# Nanobody replacements against an archaeal ribosomal protein L24, worked through one by one

The target is 50S ribosomal protein L24 from Candidatus Bathyarchaeota archaeon, possibly a single domain of it.

Target sequence: MVNERHLAYKSSSVHLSRELRAKYGFRSLPVRTGDRVLIIRGDYKGVEGDVSRVDRNRGRIYVSGVYRENARGEQRLVPIPLNSVILVKIDEKDKWRQRIIERKRKAVKEASESGA

The binder is a nanobody, numbered sequentially along the chain rather than by an antibody scheme.

Starting binder: QVQLQESGGGLVQAGGSLRLSCAASGSIDSDDAMGWYRQAPGKEREFVAGISRKRLLVYADSVKGRFTISRDNAKNTVYLQMNSLKPEDTAVYYCAVALSFELLWGPGEDELGAYWGQGTQVTVSS

Computed backbone of the complex, before any changes:
Amino acid sequence: MVNERHLAYKSSSVHLSRELRAKYGFRSLPVRTGDRVLIIRGDYKGVEGDVSRVDRNRGRIYVSGVYRENARGEQRLVPIPLNSVILVKIDEKDKWRQRIIERKRKAVKEASESGA
Amino acid sequence: QVQLQESGGGLVQAGGSLRLSCAASGSIDSDDAMGWYRQAPGKEREFVAGISRKRLLVYADSVKGRFTISRDNAKNTVYLQMNSLKPEDTAVYYCAVALSFELLWGPGEDELGAYWGQGTQVTVSS
Repeated sequence: MVNERHLAYKSSSVHLSRELRAKYGFRSLPVRTGDRVLIIRGDYKGVEGDVSRVDRNRGRIYVSGVYRENARGEQRLVPIPLNSVILVKIDEKDKWRQRIIERKRKAVKEASESGA
Repeated sequence: QVQLQESGGGLVQAGGSLRLSCAASGSIDSDDAMGWYRQAPGKEREFVAGISRKRLLVYADSVKGRFTISRDNAKNTVYLQMNSLKPEDTAVYYCAVALSFELLWGPGEDELGAYWGQGTQVTVSS
């Protein structure tokens, strides 16, 4: 008997850097506050920073230290599209995140072993 | 040709504030950027903060929440408000102007289309 998994968990997945893919074995992960990203396209290309907020409905993240000044002179965090960043450090502080990472790593390992 | 005039450096007690300013004569590009680097004794020069003519901003991790960069485009002048100063903020602070925003930050960017001021000493005593 096959249990139906919650299929729809994925709204904010971001690709891992080459270094992280080598370390973890999978290619993407839902981004969260506390992760560190590198911006790879747009006006802020080349900036690396911590994720301070995630807007999953709009597919946007906010990167600490990355701002735009509005017409009133107020500095506001800039929404960055998910496809404009890659993960360079993964926050593994809580158990829910750890289980997601473990599950993905195990699934990749099992697929590799059965293909061998 | 760009000439940079810096002011506002000095000696201040920990927890205090300073405001640096840097006026640039001339402009290289409509997307030029101005900002600040610093170099403490025995350390490499590091990016502090940058702001483009189009009001795009980046802060280094070490100064966010304490320092605020601003720019007056009409005067071609950049300011750095430094609050809650710590002894580790002691450094020579350099004003920089770059051809574009992305050229202002990151290691090694100071050779490519960037102009530098003479530097102003900031000393934070404990």

Every structure and every binding effect described here was computed, not measured in a lab.

## CDR2, positions 56 to 59, with neighbours in CDR3

The first candidate combined L57A + F101Y + E102K, one replacement in CDR2 and two in CDR3. Model output for the trio: severely impaired binding to the target compared with the starting binder, which was the reference here. In the reference, the binder's Leu57 paired backbone to backbone with target Tyr67 and packed against Tyr67, Arg68, Glu69 and Gln75. Phe101 packed on target Tyr44, and Glu102 made only slight contact with target Lys45. With the trio in place, the model could not settle on a placement, so there were no new contacts to read. Lys102 would bring positive charge towards a target lysine, which may have hurt, but three replacements moved at once and none can be singled out. The reference stayed as it was.

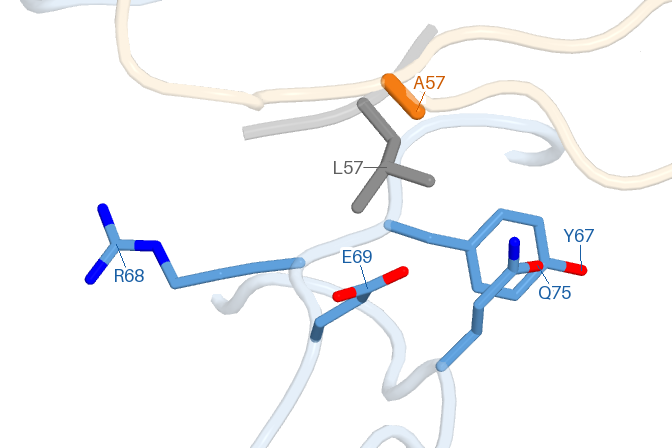
Close-up of L57A, with the old side chain in gray, the new one in orange, and target residues Tyr67, Arg68, Glu69 and Gln75 in blue. The close-ups each come from a single predicted structure, whose polar contacts are dashed; a bond that most other predictions lack is treated as absent in the text.

The next candidate carried L56V + Y59H + F101M. With these installed, the nanobody was predicted to prove a far inferior binder. In the reference, Leu56 packed on target Asp43, Tyr44 and Arg68. Tyr59 paired its backbone with target Gly65, packed on Tyr67 and Gln75, and hydrogen-bonded to Gln75. Phe101 again covered Tyr44. The prediction gave no reliable position for the new side chains. Histidine is smaller than tyrosine and lacks its hydroxyl, so a weaker grip from position 59 is a fair guess, though the other two replacements could share the blame. Nothing was carried forward.

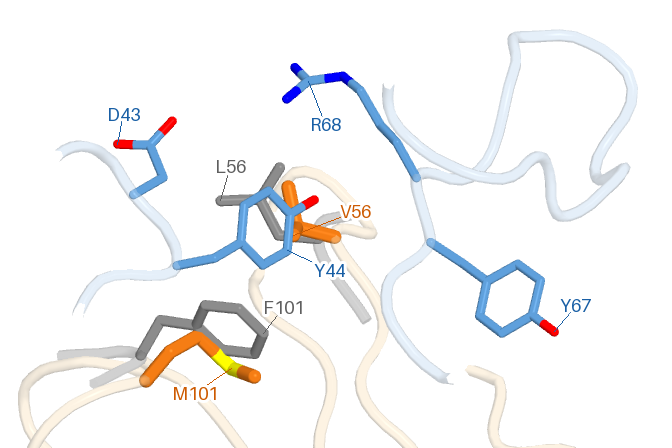
Close-up of L56V and F101M, with the variant laid onto the earlier design's pose, beside target residues Asp43, Tyr44, Tyr67 and Arg68.

Then came L57M + V58W + Y59G, three adjacent positions in CDR2. Summary line: this trio and predicted binding to the target. Direction: steeply downward. The replaced residues were Leu57 and Tyr59, with the contacts already described, and Val58, which packed on target Tyr44 and Val47. Once more no trustworthy placement emerged. Glycine has no side chain, so it could not supply the packing or the side-chain hydrogen bond that Tyr59 gave. That probably mattered, but the test does not separate it from the much bulkier Trp58 or from Met57. The reference was unchanged.

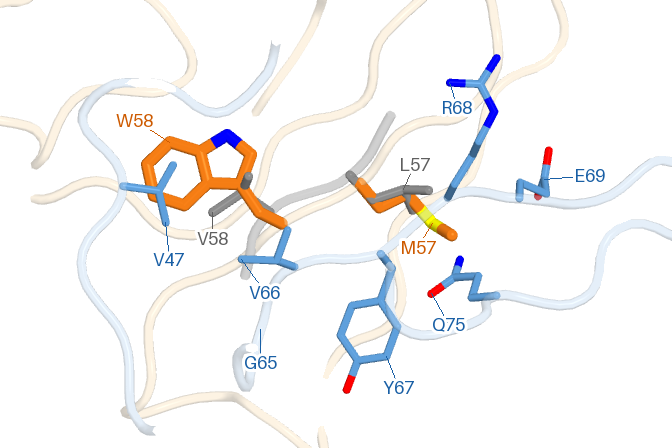
Close-up of L57M and V58W, with the variant laid onto the earlier design's pose, beside target residues Val47, Gly65, Val66, Tyr67, Arg68, Glu69 and Gln75.

The following candidate made a single replacement, L57Y. As long as it was included, the binder was predicted to underperform the reference by a wide margin. This one isolates position 57, where Leu57 had lain against target Tyr67, Arg68, Glu69 and Gln75 while its backbone paired with Tyr67. The model found no dependable pose for the tyrosine version. Tyrosine is larger than leucine and carries a polar hydroxyl, so the likely problem is that it did not suit a spot filled by a mid-sized greasy side chain. Leu57 stayed in the reference.

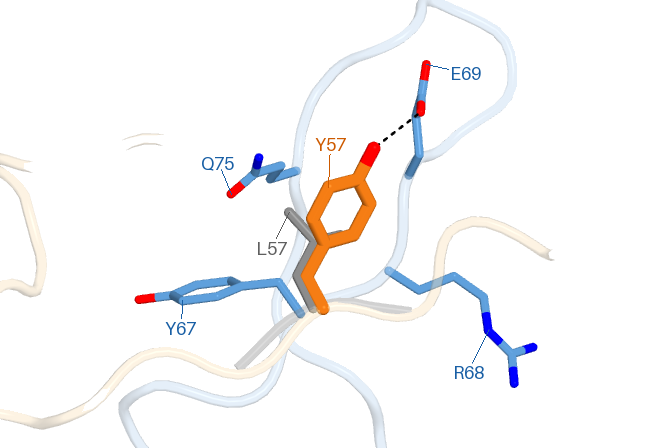
Close-up of L57Y beside target residues Tyr67, Arg68, Glu69 and Gln75.

## CDR3, position 99

Here the candidate carried L99R alone. With it, the complex was predicted to be more stable than the reference. Position 99 sits in CDR3, but neither the old leucine nor the new arginine held any lasting contact with the target. The contacts therefore don't explain the gain. An effect inside the nanobody is possible, but nothing here shows one. L99R was carried forward, and the reference now had Arg99.

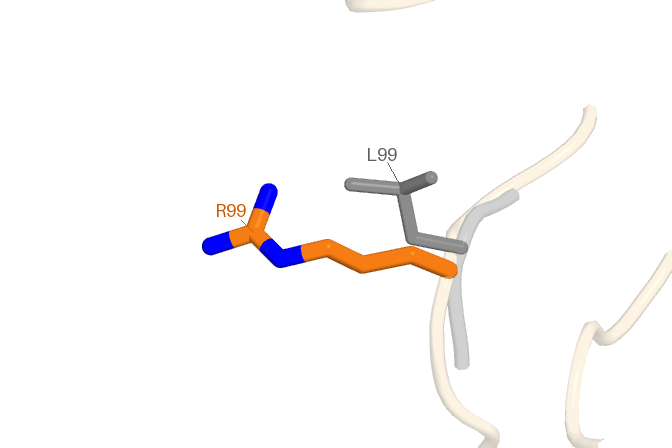
Close-up of L99R, where no target residue is close enough to be drawn.

## CDR2 again, with position 105 of CDR3

L56M was next, on its own. With it, the predicted hold of the binder on the target was unchanged. Met56 packed on the same three target residues as Leu56: Asp43, Tyr44 and Arg68. The one recorded loss was next door, where the binder's Tyr59 no longer packed on target Gln75. Methionine and leucine are both hydrophobic and similar in size, which fits the neutral result. The reference kept Leu56.

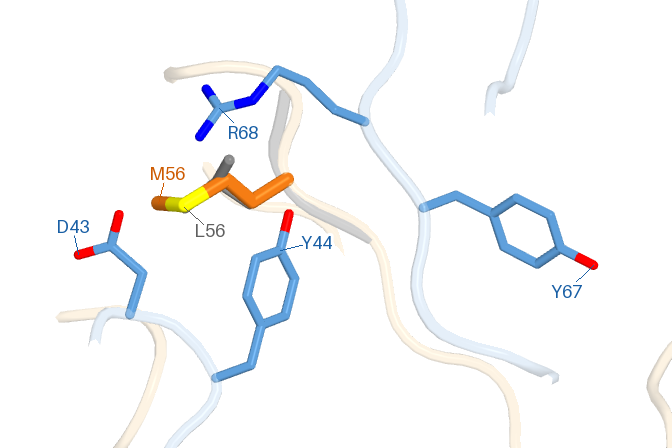
Close-up of L56M beside target residues Asp43, Tyr44, Tyr67 and Arg68.

The next candidate joined L57M + F101Y + W105R. Model output for the trio: impaired binding to the target. Met57 reproduced everything Leu57 had done, including the backbone pairing with target Tyr67. Tyr101 packed on target Val47 instead of Tyr44. The larger change was at 105. In the reference, Trp105 packed on target Tyr44, Gly46 and Val47, and its side chain hydrogen-bonded to the backbone of Lys45. Arg105 only grazed Gly46, Val47 and Glu48. The binder's Lys64 also stopped packing on target Ser64. Swapping a broad aromatic ring for a charged chain looks like the most plausible cause, although W105R was not tested alone. None of the three was kept.

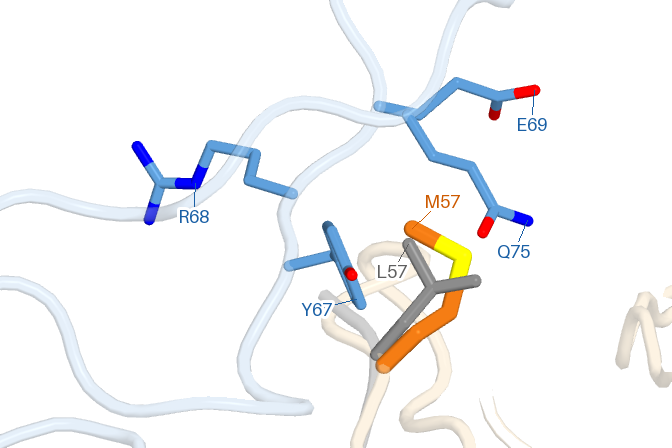
Close-up of L57M beside target residues Tyr67, Arg68, Glu69 and Gln75.

Y59N followed as a single replacement. With it installed, the nanobody was predicted to be an inferior binder. Asn59 kept the backbone pairing with target Gly65 and still packed on Tyr67, but both the packing on Gln75 and the hydrogen bond to it disappeared. Over in CDR3, the side chain of Trp105 lost its hydrogen bond to the Lys45 backbone. Asparagine is shorter than tyrosine and has no ring, so it probably could not cover the same surface. Tyr59 stayed.

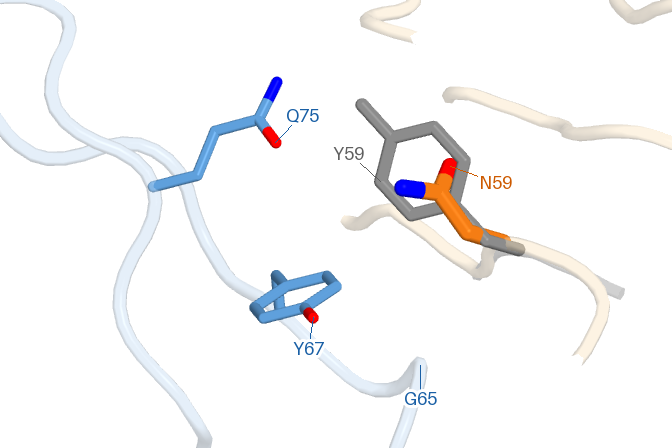
Close-up of Y59N beside target residues Gly65, Tyr67 and Gln75.

Position 57 came up again with L57I. Summary line: L57I and predicted binding to the target. Direction: upward. Ile57 kept the backbone pairing with target Tyr67 and the packing on Tyr67 and Gln75, but gave up the packing on Arg68 and Glu69. Tyr59 also stopped packing on Gln75, and Trp105 lost its hydrogen bond to the Lys45 backbone. That is fewer contacts, not more, so the contacts don't account for the gain. What can be said is that isoleucine preserved leucine's size and greasy character. L57I joined L99R in the reference.

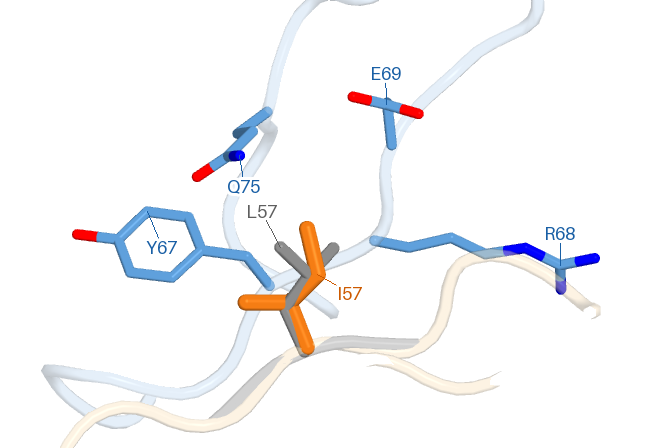
Close-up of L57I beside target residues Tyr67, Arg68, Glu69 and Gln75.

## CDR3, positions 105 to 111, with position 29 of CDR1

W105Y was tried alone. As long as it was included, the binder was predicted to track the reference closely. Trp105 had been packing on target Gly46 and Val47. Tyr105 did the same, and its side chain added a hydrogen bond to the backbone of Lys45. Both residues are aromatic, which probably explains why one could stand in for the other. The reference kept Trp105.

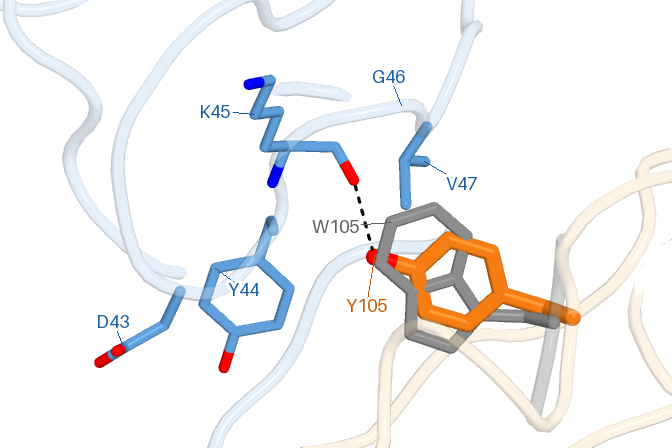
Close-up of W105Y beside target residues Asp43, Tyr44, Lys45, Gly46 and Val47.

The next candidate put together D29S + W105Y + G106N. Carrying these, the complex was predicted to be more stable than the reference. Tyr105 packed on target Gly46 and Val47, just as Trp105 had. Positions 29, in CDR1, and 106, in CDR3, showed no steady target contact before or after. Since W105Y alone had been neutral, the gain seems to have needed at least one of its partners, but the contacts don't say which. All three were carried forward.

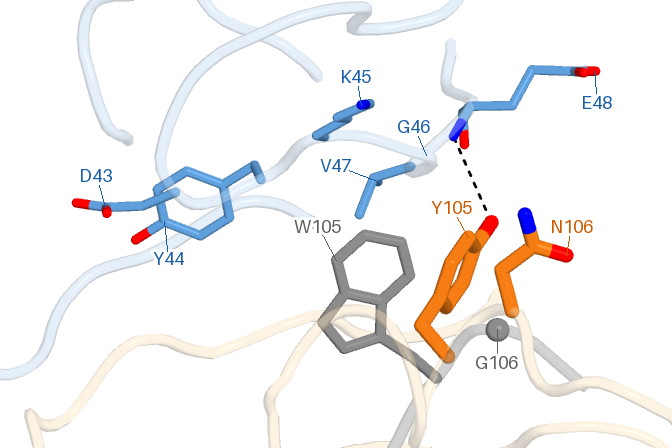
Close-up of W105Y and G106N beside target residues Asp43, Tyr44, Lys45, Gly46, Val47 and Glu48.

E111S was another single replacement in CDR3. With it, the predicted hold on the target was unchanged. Neither Glu111 nor Ser111 kept any steady contact with the target, so removing the negative charge there appeared to have little consequence. The reference kept Glu111.

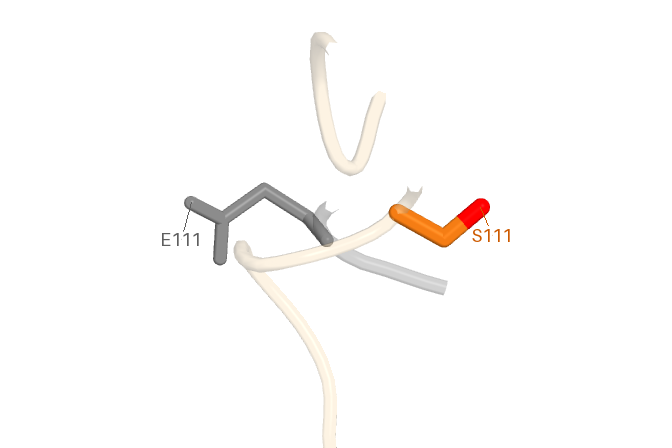
Close-up of E111S, where no target residue is close enough to be drawn.

## CDR2 and the CDR3 residues beside it

I57Q put a polar side chain at position 57. Model output: severely impaired binding to the target. Gln57 kept the backbone pairing with target Tyr67 and the packing on it, and exchanged its packing on Gln75 for a hydrogen bond. Two neighbouring links vanished, though: the backbone pairing between the binder's Arg55 and target Glu69, and the hydrogen bond from the backbone of the binder's Ile69 to target Gln75. The likely lesson is that a polar side chain is a poor trade for a greasy one here, even when it finds a hydrogen bond. Ile57 stayed.

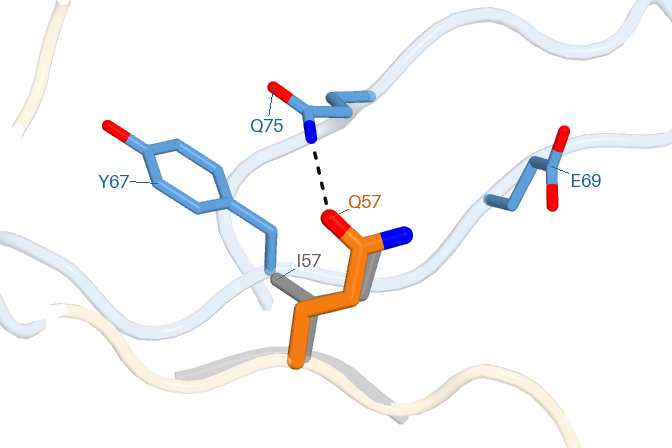
Close-up of I57Q beside target residues Tyr67, Glu69 and Gln75.

E102F came next. With it installed, the nanobody was predicted to be an equivalent binder. Glu102 packed on target Lys45, and Phe102 did too, while the neighbouring Phe101 lost its packing on target Tyr44. Phenylalanine gives up the negative charge facing a lysine but offers a large ring to lie against it, and those effects may have roughly cancelled. Glu102 stayed in the reference.

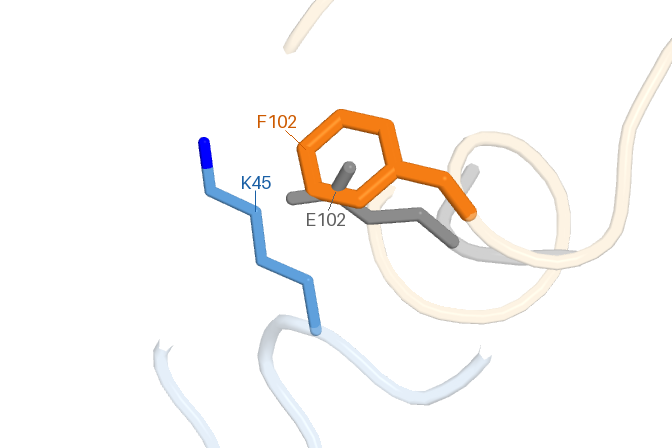
Close-up of E102F beside target residue Lys45.

L56I returned to CDR2. Summary line: L56I and predicted binding to the target. Direction: downward. Ile56 still packed on target Asp43 and Tyr44 but no longer on Arg68. The backbone of the binder's Lys54 gained a hydrogen bond to Arg68, while Phe101 let go of Tyr44. Leucine and isoleucine match in size and polarity, so neither property explains the drop, and the mixed contacts leave the cause open. Leu56 was retained.

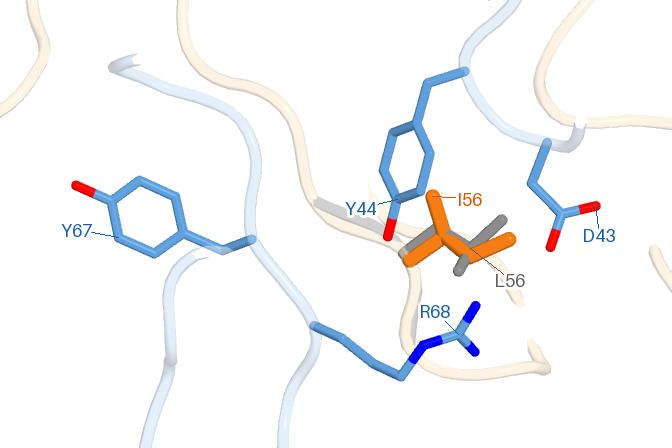
Close-up of L56I beside target residues Asp43, Tyr44, Tyr67 and Arg68.

The next candidate carried A33V + L56A + L103I, one replacement in each CDR. As long as the trio was included, the binder was predicted to outbind the reference. Ala56 packed only on target Tyr44, having lost Asp43 and Arg68. The Lys54 backbone gained a hydrogen bond to Arg68, and Phe101 moved from Tyr44 to Val47. On the debit side, Lys64 no longer packed on Ser64, Tyr105 no longer packed on Gly46, and the binder's Asp31 came close to target Asp43, a pairing of like charges. Positions 33 and 103 had no steady contact in either version. The contacts don't settle where the gain came from, and the trio was never split. All three were carried forward.

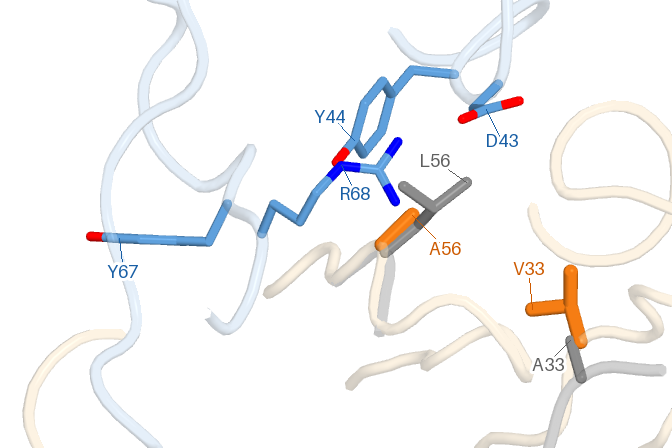
Close-up of L56A and A33V beside target residues Asp43, Tyr44, Tyr67 and Arg68.

That candidate was the overall best, predicted to bind far better than the starting nanobody. It combined D29S + A33V + L56A + L57I + L99R + L103I + W105Y + G106N.

Final binder: QVQLQESGGGLVQAGGSLRLSCAASGSISSDDVMGWYRQAPGKEREFVAGISRKRAIVYADSVKGRFTISRDNAKNTVYLQMNSLKPEDTAVYYCAVARSFEILYNPGEDELGAYWGQGTQVTVSS

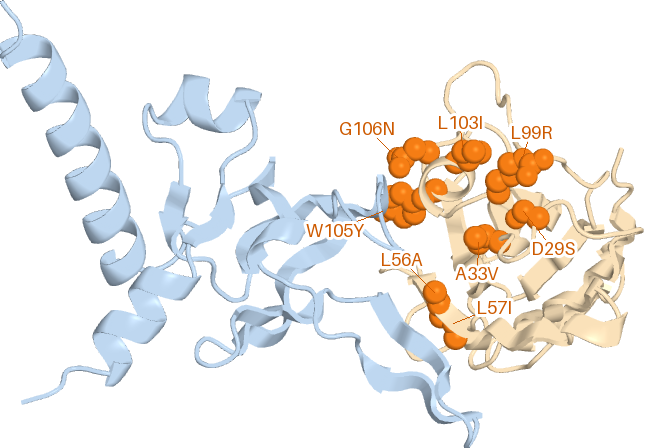
The whole final complex, with the target in pale blue, the binder in pale orange, and side chains that differ from the start shown as orange spheres.

## What this target wants from a binder

The predictions favor a CDR2 that pairs its backbone with the target's Glu69, Tyr67 and Gly65 through binder positions 55, 57 and 59. Position 57 wants a mid-sized hydrophobic side chain. Isoleucine did best, while tyrosine and glutamine, each tested alone, were strongly disfavored. Position 59 favors tyrosine, which reaches target Gln75. Asparagine alone was worse, and histidine and glycine appeared only in failing combinations.

Position 56 is harder to summarize. Methionine matched leucine and isoleucine was worse, yet alanine was accepted within a successful trio, so filling that spot does not look essential.

In CDR3, position 105 favors an aromatic residue against target Val47, with tyrosine and tryptophan about equal. Arginine there came with a loss, though in company. Position 102 lies against target Lys45 and took glutamate or phenylalanine equally well. Lysine is best avoided there on charge grounds, though it was only tried in a failing trio.

Some gains, L99R most clearly, came without any target contact, so positions away from the interface deserve testing too. The final model also leaves the binder's Asp31 near target Asp43 and its Asp61 near target Asp50. Those like charges are reasonable places to look next, but no replacement was tried at either position.